# A nanobody against a Dehalobacter colicin D immunity domain protein

The binder covers a patch where helices meet a loop, with hydrophobic side chains set among charged ones. This surface belongs to a colicin D immunity protein domain-containing protein from unclassified Dehalobacter. Every structure and every shift in binding described here is a computed prediction, and none is a measurement.

Target sequence: MSRDEIIAIFVGLLKKYIFEGVDRYEIVDELIEKIDINEIYSSDDFVISDCFYAIKHLTEDKYETSINELKYFLECFEGLREYNLEEKNNVITQK

Starting nanobody: QVQLQESGGGLVQAGGSLRLSCAASGRTSSVYVTGWFRKAPGKEREFVAAIAQLTGGTYYADSVKGRFAFSRDNAKNTVYLQMNSLKPEDTAVYYCVANSNYVPIRSSPDKIIYWGQGTQVTVSS

Predicted structure:
């Protein structure tokens, strides 16, 4: 599975969750169905693994990913921002 | 394919305002970013500003922050760049650009697929 195919799946899931109100458990079920975890383990691109676990954690009560983090990923995948972990952490901690 | 048509350039005195328009046509259904680059004589093309299609987020070069502002009309597939407090150093050909949603627009001009023809902005002192 190519990097672009994985990113297209991420963008689709993020759109469903953020803008269409699809239930978080359905989102995680679709993520796991469409992406083999071995593709994530073999990826040299940290944005891929970071986004995968950000989406997967939507169903983690104590570690549930914030909407701000998901929007940051979407902005990166739209081409507005380059992915940067420090910048992402700044965005998700702002009020 | 996507075609981009700029308008709204012209001659203005320093301190004045212009509004650039970029109308997109063709296969505009992809998730992507739309933005502006500018080319002044003797300088390399410079990123000016961008707007994301899904989130509506914006990004401005430091040289234009607070003076330039995006708006858009999704029904017309058109983005607008309001340029206020114009300075002679803003003089350039302004290009509307668009790209797919997986390629950074700000830092990768060589990877930008869609370019308009450009519109001249001239700011006299």
């Amino acid at each position: 599975m190519s990097r672009d195919e994985i990113i297209a799946i991420f963008v689709g899931l993020l759109k469903k969750y953020i803008f269409e109100g699809v239930d978080r458990y359905e989102i995680v079920d679709e993520l796991i169905e469409k992406i083999d975890i071995n593709e994530i383990y073999s990826s040299d691109d940290f944005v891929i693994s970071d986004c995968f676990y950000a989406i997967k954690h939507l169903t983690e009560d104590k570690y549930e990913t914030s909407i701000n983090e998901l929007k940051y990923f979407l902005e990166c995948f739209e081409g507005l921002r380059e992915y940067n972990l420090e910048e992402k952490n700044n965005v998700i901690t702002q009020k | 394919q996507v075609q981009l048509q700029e308008s709204g350039g012209g001659l203005v005195q320093a301190g004045g305002s212009l509004r650039l328009s970029c109308a997109a046509s063709g296969r505009t259904s992809s998730v992507y970013v739309t933005g502006w680059f500018r080319k002044a004589p003797g300088k390399e093309r410079e990123f000016v500003a961008a707007i994301a299609q899904l989130t509506g987020g914006t990004y401005y070069a430091d040289s234009v922050k607070g003076r330039f502002a995006f708006s858009r009309d999704n029904a017309k597939n058109t983005v607008y760049l309001q340029m206020n407090s114009l300075k002679p150093e803003d003089t350039a050909v302004y290009y509307c650009v668009a790209n797919s949603n997986y390629v950074p627009i700000r830092s990768s001009p060589d990877k930008i697929i869609y370019w308009g023809q450009g519109t001249q902005v001239t700011v006299s002192s």

Numbering runs sequentially along each chain, without an antibody scheme. Initially, the binder's CDR1 and CDR2 loops gather around target E78 and L80, while CDR3 reaches target I7, F77, G79 and E82. Each mutant is compared with the parent, the best design so far, and its changes are discarded unless it becomes the new parent.

1. I51T, G57D and Y102I together are predicted to be severely damaging. No reliable complex emerges. In the parent, CDR2 residues I51 and G57 only graze the target, whereas Y102 in CDR3 rests against target I7 and F77 and shares a backbone hydrogen bond with F77. Losing its ring may matter, but the changes cannot be separated.

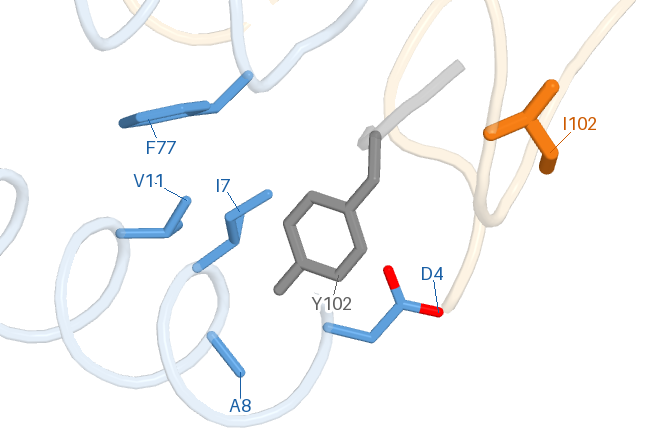
Y102I, laid onto the parent's pose, with the old side chain gray, the new one orange and target residues, including I7 and F77, blue. These views use one predicted model apiece and draw its polar contacts as dashes; the text counts only contacts that most of the models share.

2. With Y32F, T55N and P104V, predicted affinity falls steeply. The mutant has no dependable pose. Binder Y32 only brushes target E78, and P104 lies against target E82. T55 is more involved, touching target L74 and E75 and hydrogen bonding to E78, so asparagine's different shape is one possible cause.

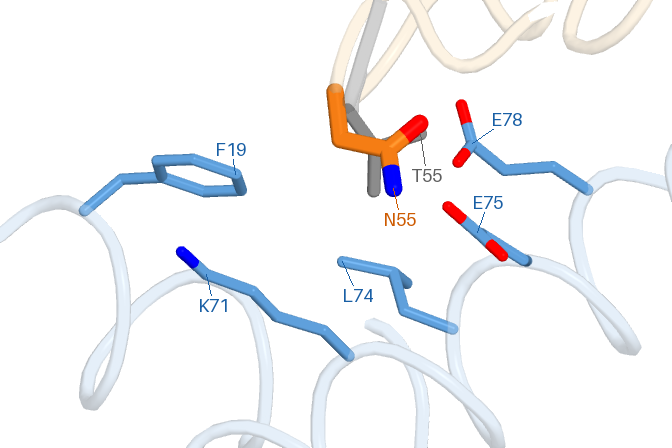
T55N on the parent's pose, near target L74, E75 and E78.

3. A52N alone badly underperforms in silico. The parent's CDR2 alanine sits against target E78 and L80. With no credible mutant pose the reason is an inference, but a larger, polar amide probably fits poorly beside that leucine.

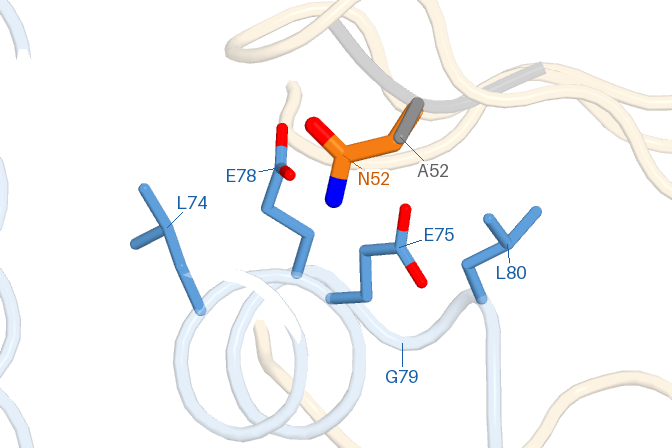
A52N on the parent's pose, with target E78 and L80.

4. Predicted affinity drops sharply for A52G, T55K and N101V. Placement on the target becomes uncertain. Glycine removes the methyl group that meets target E78 and L80, and lysine replaces the compact threonine that hydrogen bonds to E78. Binder N101, in CDR3, has only a glancing contact with target F77.

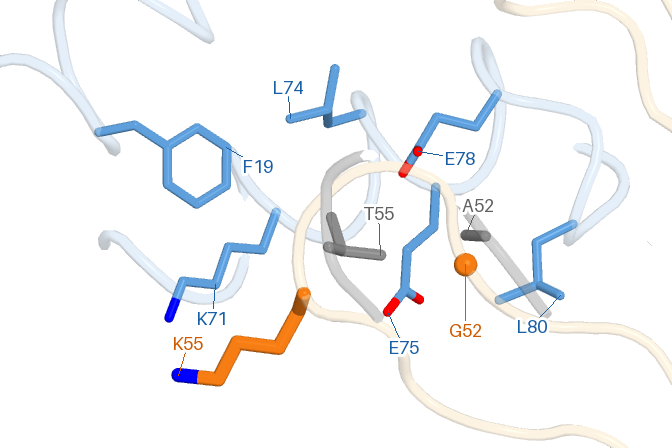
T55K and A52G on the parent's pose, near target E75, E78 and L80.

5. L54A, S100T and P104L are predicted to be highly advantageous, and this mutant becomes the parent. In CDR2, L54 touched target K15, F19, L74 and E78, with a backbone hydrogen bond to E78; alanine keeps only F19. In CDR3, L104 adds target R81 to proline's contact with E82, while position 100 makes no steady contact before or after.

The neighbors shift too. Binder V31, A52 and Q53 release target E78 as Y32 settles against it. Binder T55 gains a hydrogen bond to target E75, and T58 a backbone hydrogen bond to target R81. A smaller residue at 54 may let CDR2 reseat, though no single change can take the credit.

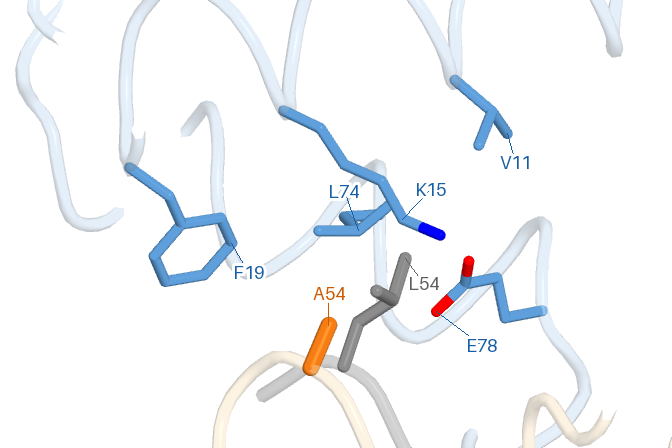
L54A, with target K15, F19, L74 and E78.

6. Y32F outperforms the parent in silico and is carried forward as the new parent. Both rings lie against target E78, and elsewhere binder Y102 loses a contact with target V11. These contacts do not explain the gain, though the tyrosine hydroxyl appears dispensable. The same change was part of mutant 2, a reminder that a combination says little about its members.

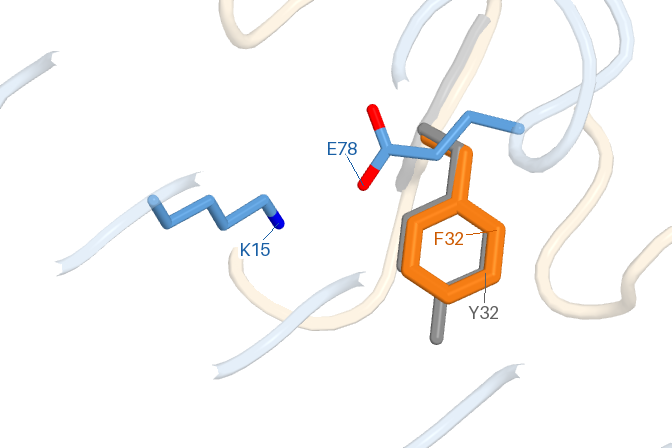
Y32F, with target K15 and E78.

7. F32H, T55I and L104Y lower predicted affinity greatly. Binder H32 still meets target E78, and Y104 adds target L80 to R81 and E82. I55 gains target L74 and a backbone hydrogen bond to E78 but, lacking a hydroxyl, loses the bond to E75. Binder A54 moves from target F19 to K15 and E78, while T58 and N99 lose their hydrogen bonds to the target. The new contacts apparently fail to compensate.

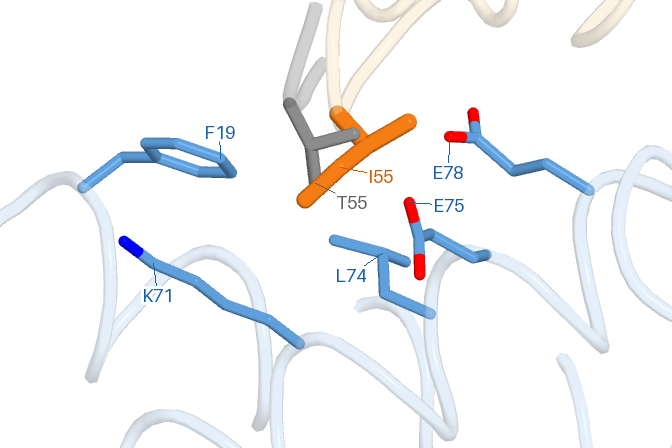
T55I, among target K71, L74, E75 and E78.

8. R106P is predicted to be very damaging. The parent's CDR3 arginine forms a salt bridge with target E82, and the mutant has no convincing pose. Proline removes the positive charge and constrains the backbone, and either could be responsible.

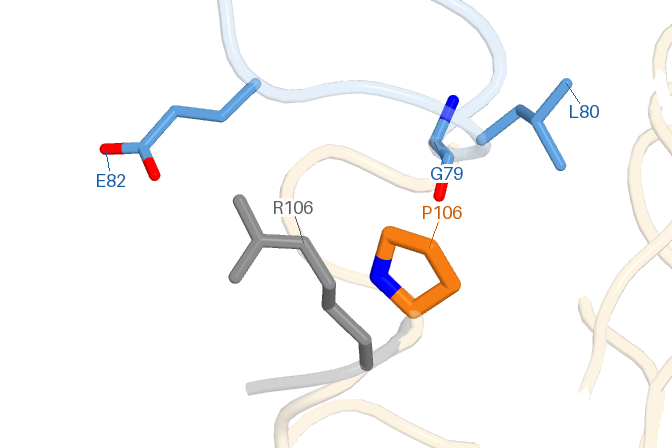
R106P on the parent's pose, near target G79, L80 and E82.

9. For I105M, predicted affinity falls a long way. No trustworthy complex results. Binder I105 hydrogen bonds to target G79, backbone to backbone, which methionine could also do in principle. Perhaps the branched isoleucine holds CDR3 in the shape this bond requires.

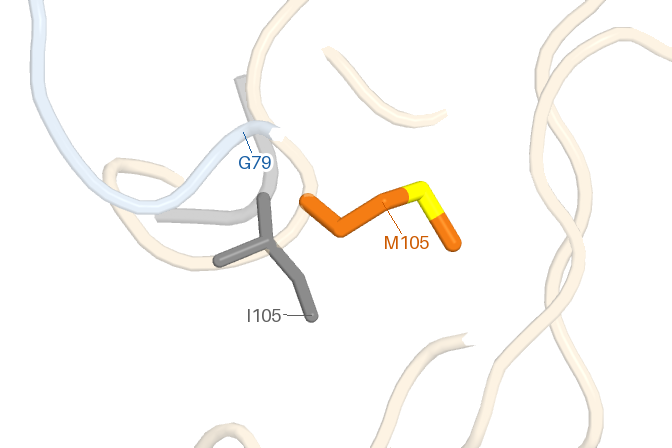
I105M, beside target G79.

10. Y102S underperforms by a wide margin in silico. In this parent the tyrosine lies across target D4, I7 and A8, whereas serine touches I7 and F77. Binder V33 loses target L80, N99 loses its bond to the target E78 backbone, and A54 trades target F19 for K15 and E78. The large side chain may brace the whole interface.

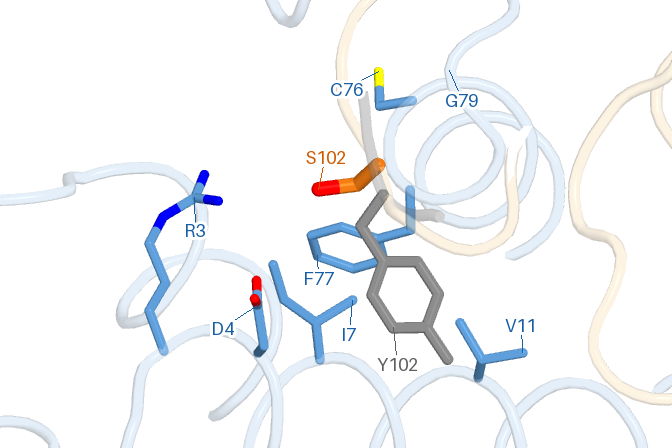
Y102S, with target D4, I7 and F77.

11. Combining T55K, N99D and L104I is predicted to be heavily damaging. The pose is left unresolved. Lysine would sit beside target K71, a like charge, and L104I reshapes the contact with target R81 and E82. In CDR3, N99 hydrogen bonds to the target E78 backbone; aspartate cannot donate such a bond and brings negative charge near a glutamate.

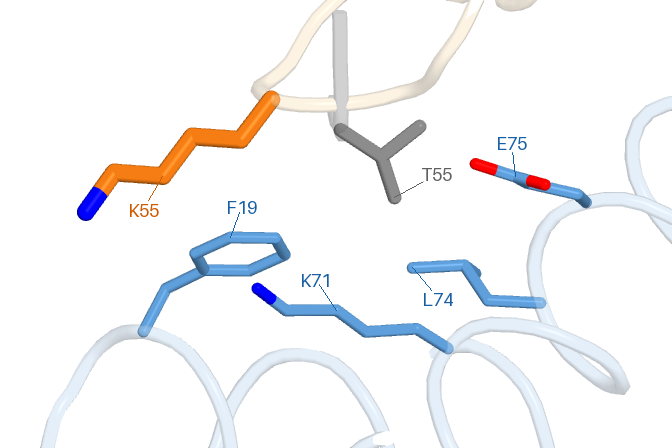
T55K on the parent's pose, near target K71 and E75.

12. V33Y, A52M and G57R send predicted affinity far down. No binding arrangement stands out. Binder V33 and A52 both rest on target L80, and G57 skims target E75, L80 and R81. Every replacement is much larger, which suggests crowding.

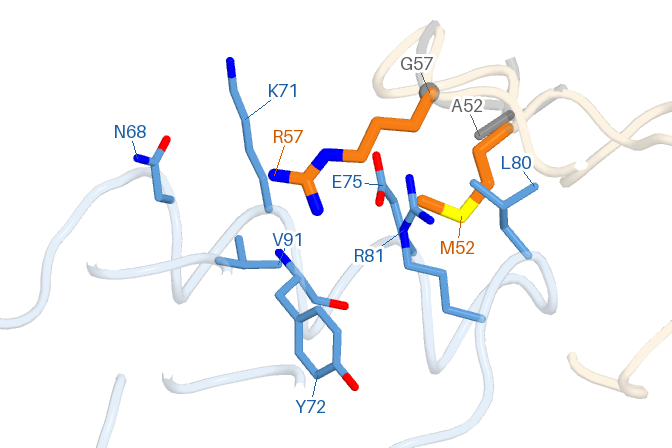
A52M and G57R on the parent's pose, near target E75, L80 and R81.

13. The mutant with A52F, T58I and N101S strongly underperforms in silico. Its placement is unreliable. Phenylalanine again adds bulk beside target L80. The bond from binder T58 to target R81 involves backbone and need not vanish with isoleucine, while N101 scarcely reaches target E78, so position 52 is a likely but unproven cause.

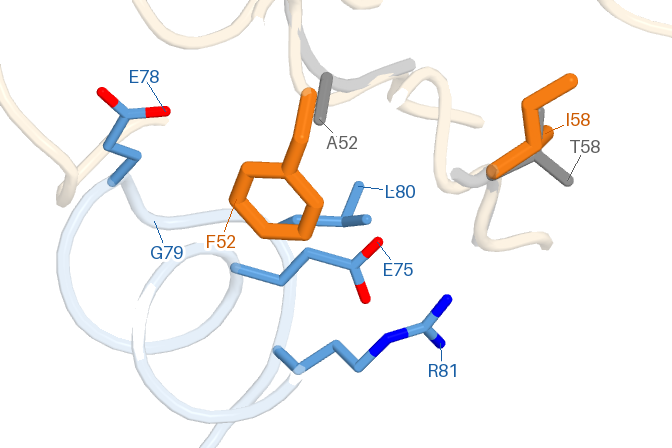
A52F and T58I on the parent's pose, with target E78, L80 and R81.

14. T55S, small as it is, is predicted to be seriously damaging. Threonine nestles against target K71 and E75 and hydrogen bonds to E75. Serine keeps the hydroxyl yet gives no reliable pose, suggesting that the methyl group helps fill the space or orient the bond.

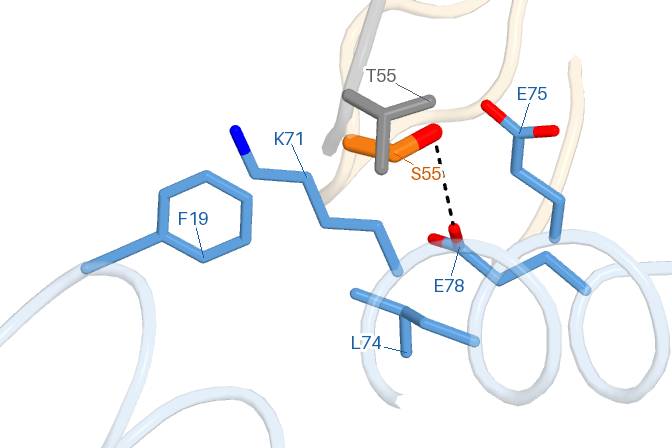
T55S, with target K71, L74 and E75.

15. Under F32Y, A54L and V103G, predicted affinity falls drastically. The complex is no longer well defined. The first two changes restore starting residues facing target E78 and F19. Binder V103 only skirts target F77, E78 and G79, but glycine could loosen CDR3, so the reversions cannot be blamed alone.

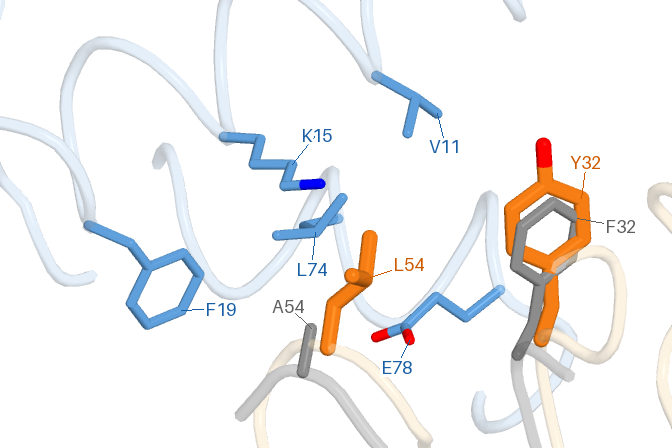
A54L and F32Y, with target K15, F19 and E78.

16. V33I, Y102F and R106P together underperform severely in silico. No firm pose is found. Isoleucine adds bulk at target L80, and phenylalanine removes a hydroxyl near target D4, I7 and A8. R106P, which removes the salt bridge to target E82, was predicted to be damaging alone, so little can be learned about its companions.

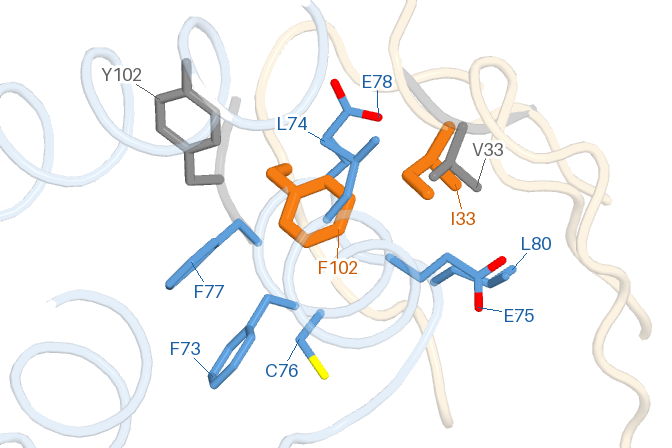
Y102F and V33I on the parent's pose, near target F77, E78 and L80.

17. I51V is predicted to be tolerated, with essentially no difference, and the parent stays. Isoleucine and valine both just graze target L80, so the missing carbon probably contributes little.

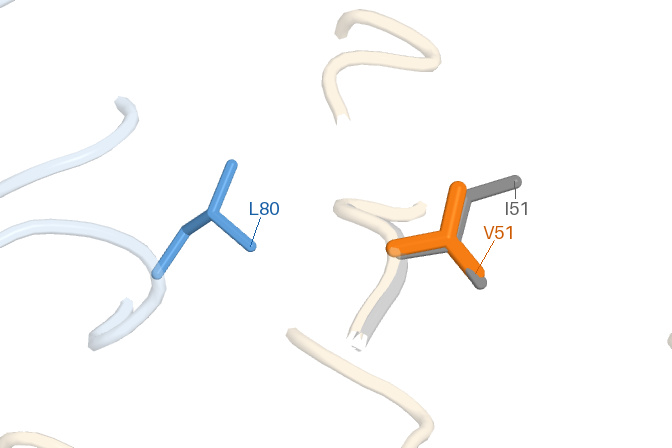
I51V, beside target L80.

18. F32K brings a large fall in predicted affinity. Lysine might seem a natural partner for target E78, but no credible complex forms. The parent's ring lies against that glutamate, and a flat surface may matter more here than an opposite charge.

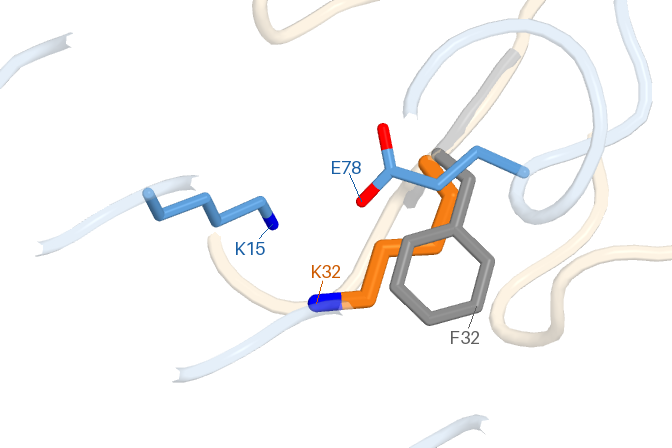
F32K on the parent's pose, with target K15 and E78.

19. N101H is predicted to be deeply damaging. Binder N101 hardly meets target E78, yet the mutant lacks a dependable pose. The contacts leave this unexplained; an effect on CDR3 shape is possible.

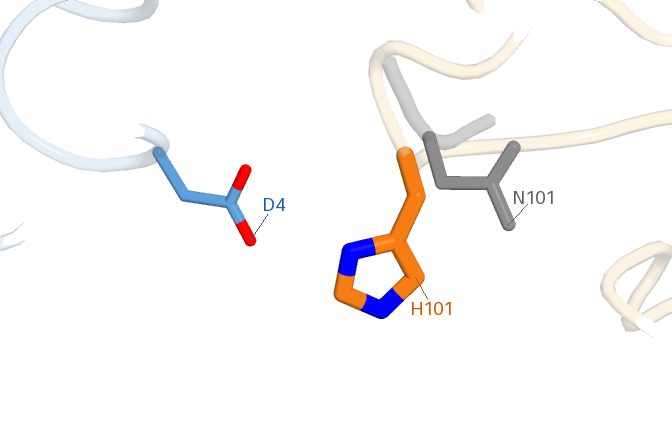
N101H, with target D4.

The best design is mutant 6, carrying Y32F, L54A, S100T and P104L. It far outperforms the starting nanobody in silico, and its interface is predicted with confidence.

Final nanobody: QVQLQESGGGLVQAGGSLRLSCAASGRTSSVFVTGWFRKAPGKEREFVAAIAQATGGTYYADSVKGRFAFSRDNAKNTVYLQMNSLKPEDTAVYYCVANTNYVLIRSSPDKIIYWGQGTQVTVSS

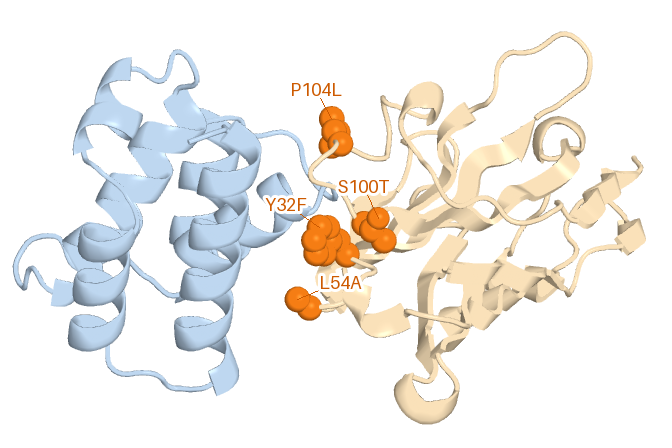
The final complex, with the target pale blue, the binder pale orange and side chains that differ from the start as orange spheres.

The predictions favor a binder that fits closely around target E78 through E82. Target L80 is covered by binder V33, A52 and Y59, with alanine preferred at 52. Target E78 takes a phenylalanine ring from position 32 and a hydrogen bond to its backbone from N99. Target E82 pairs with binder R106, and backbone hydrogen bonds link binder I105 to target G79 and binder T58 to target R81.

On the helices, the predictions favor threonine at 55 against target K71 and E75, and tyrosine at 102 across target D4, I7 and A8. Alanine at 54, facing target F19, and leucine at 104, facing target R81 and E82, are favored as part of a combination with T100.

The predictions argue against added bulk around target L80, lysine at 32, a small residue at 102 and proline at 106. They also discourage even mild replacements at 55 and 105, and histidine at 101, despite how little that position touches the target.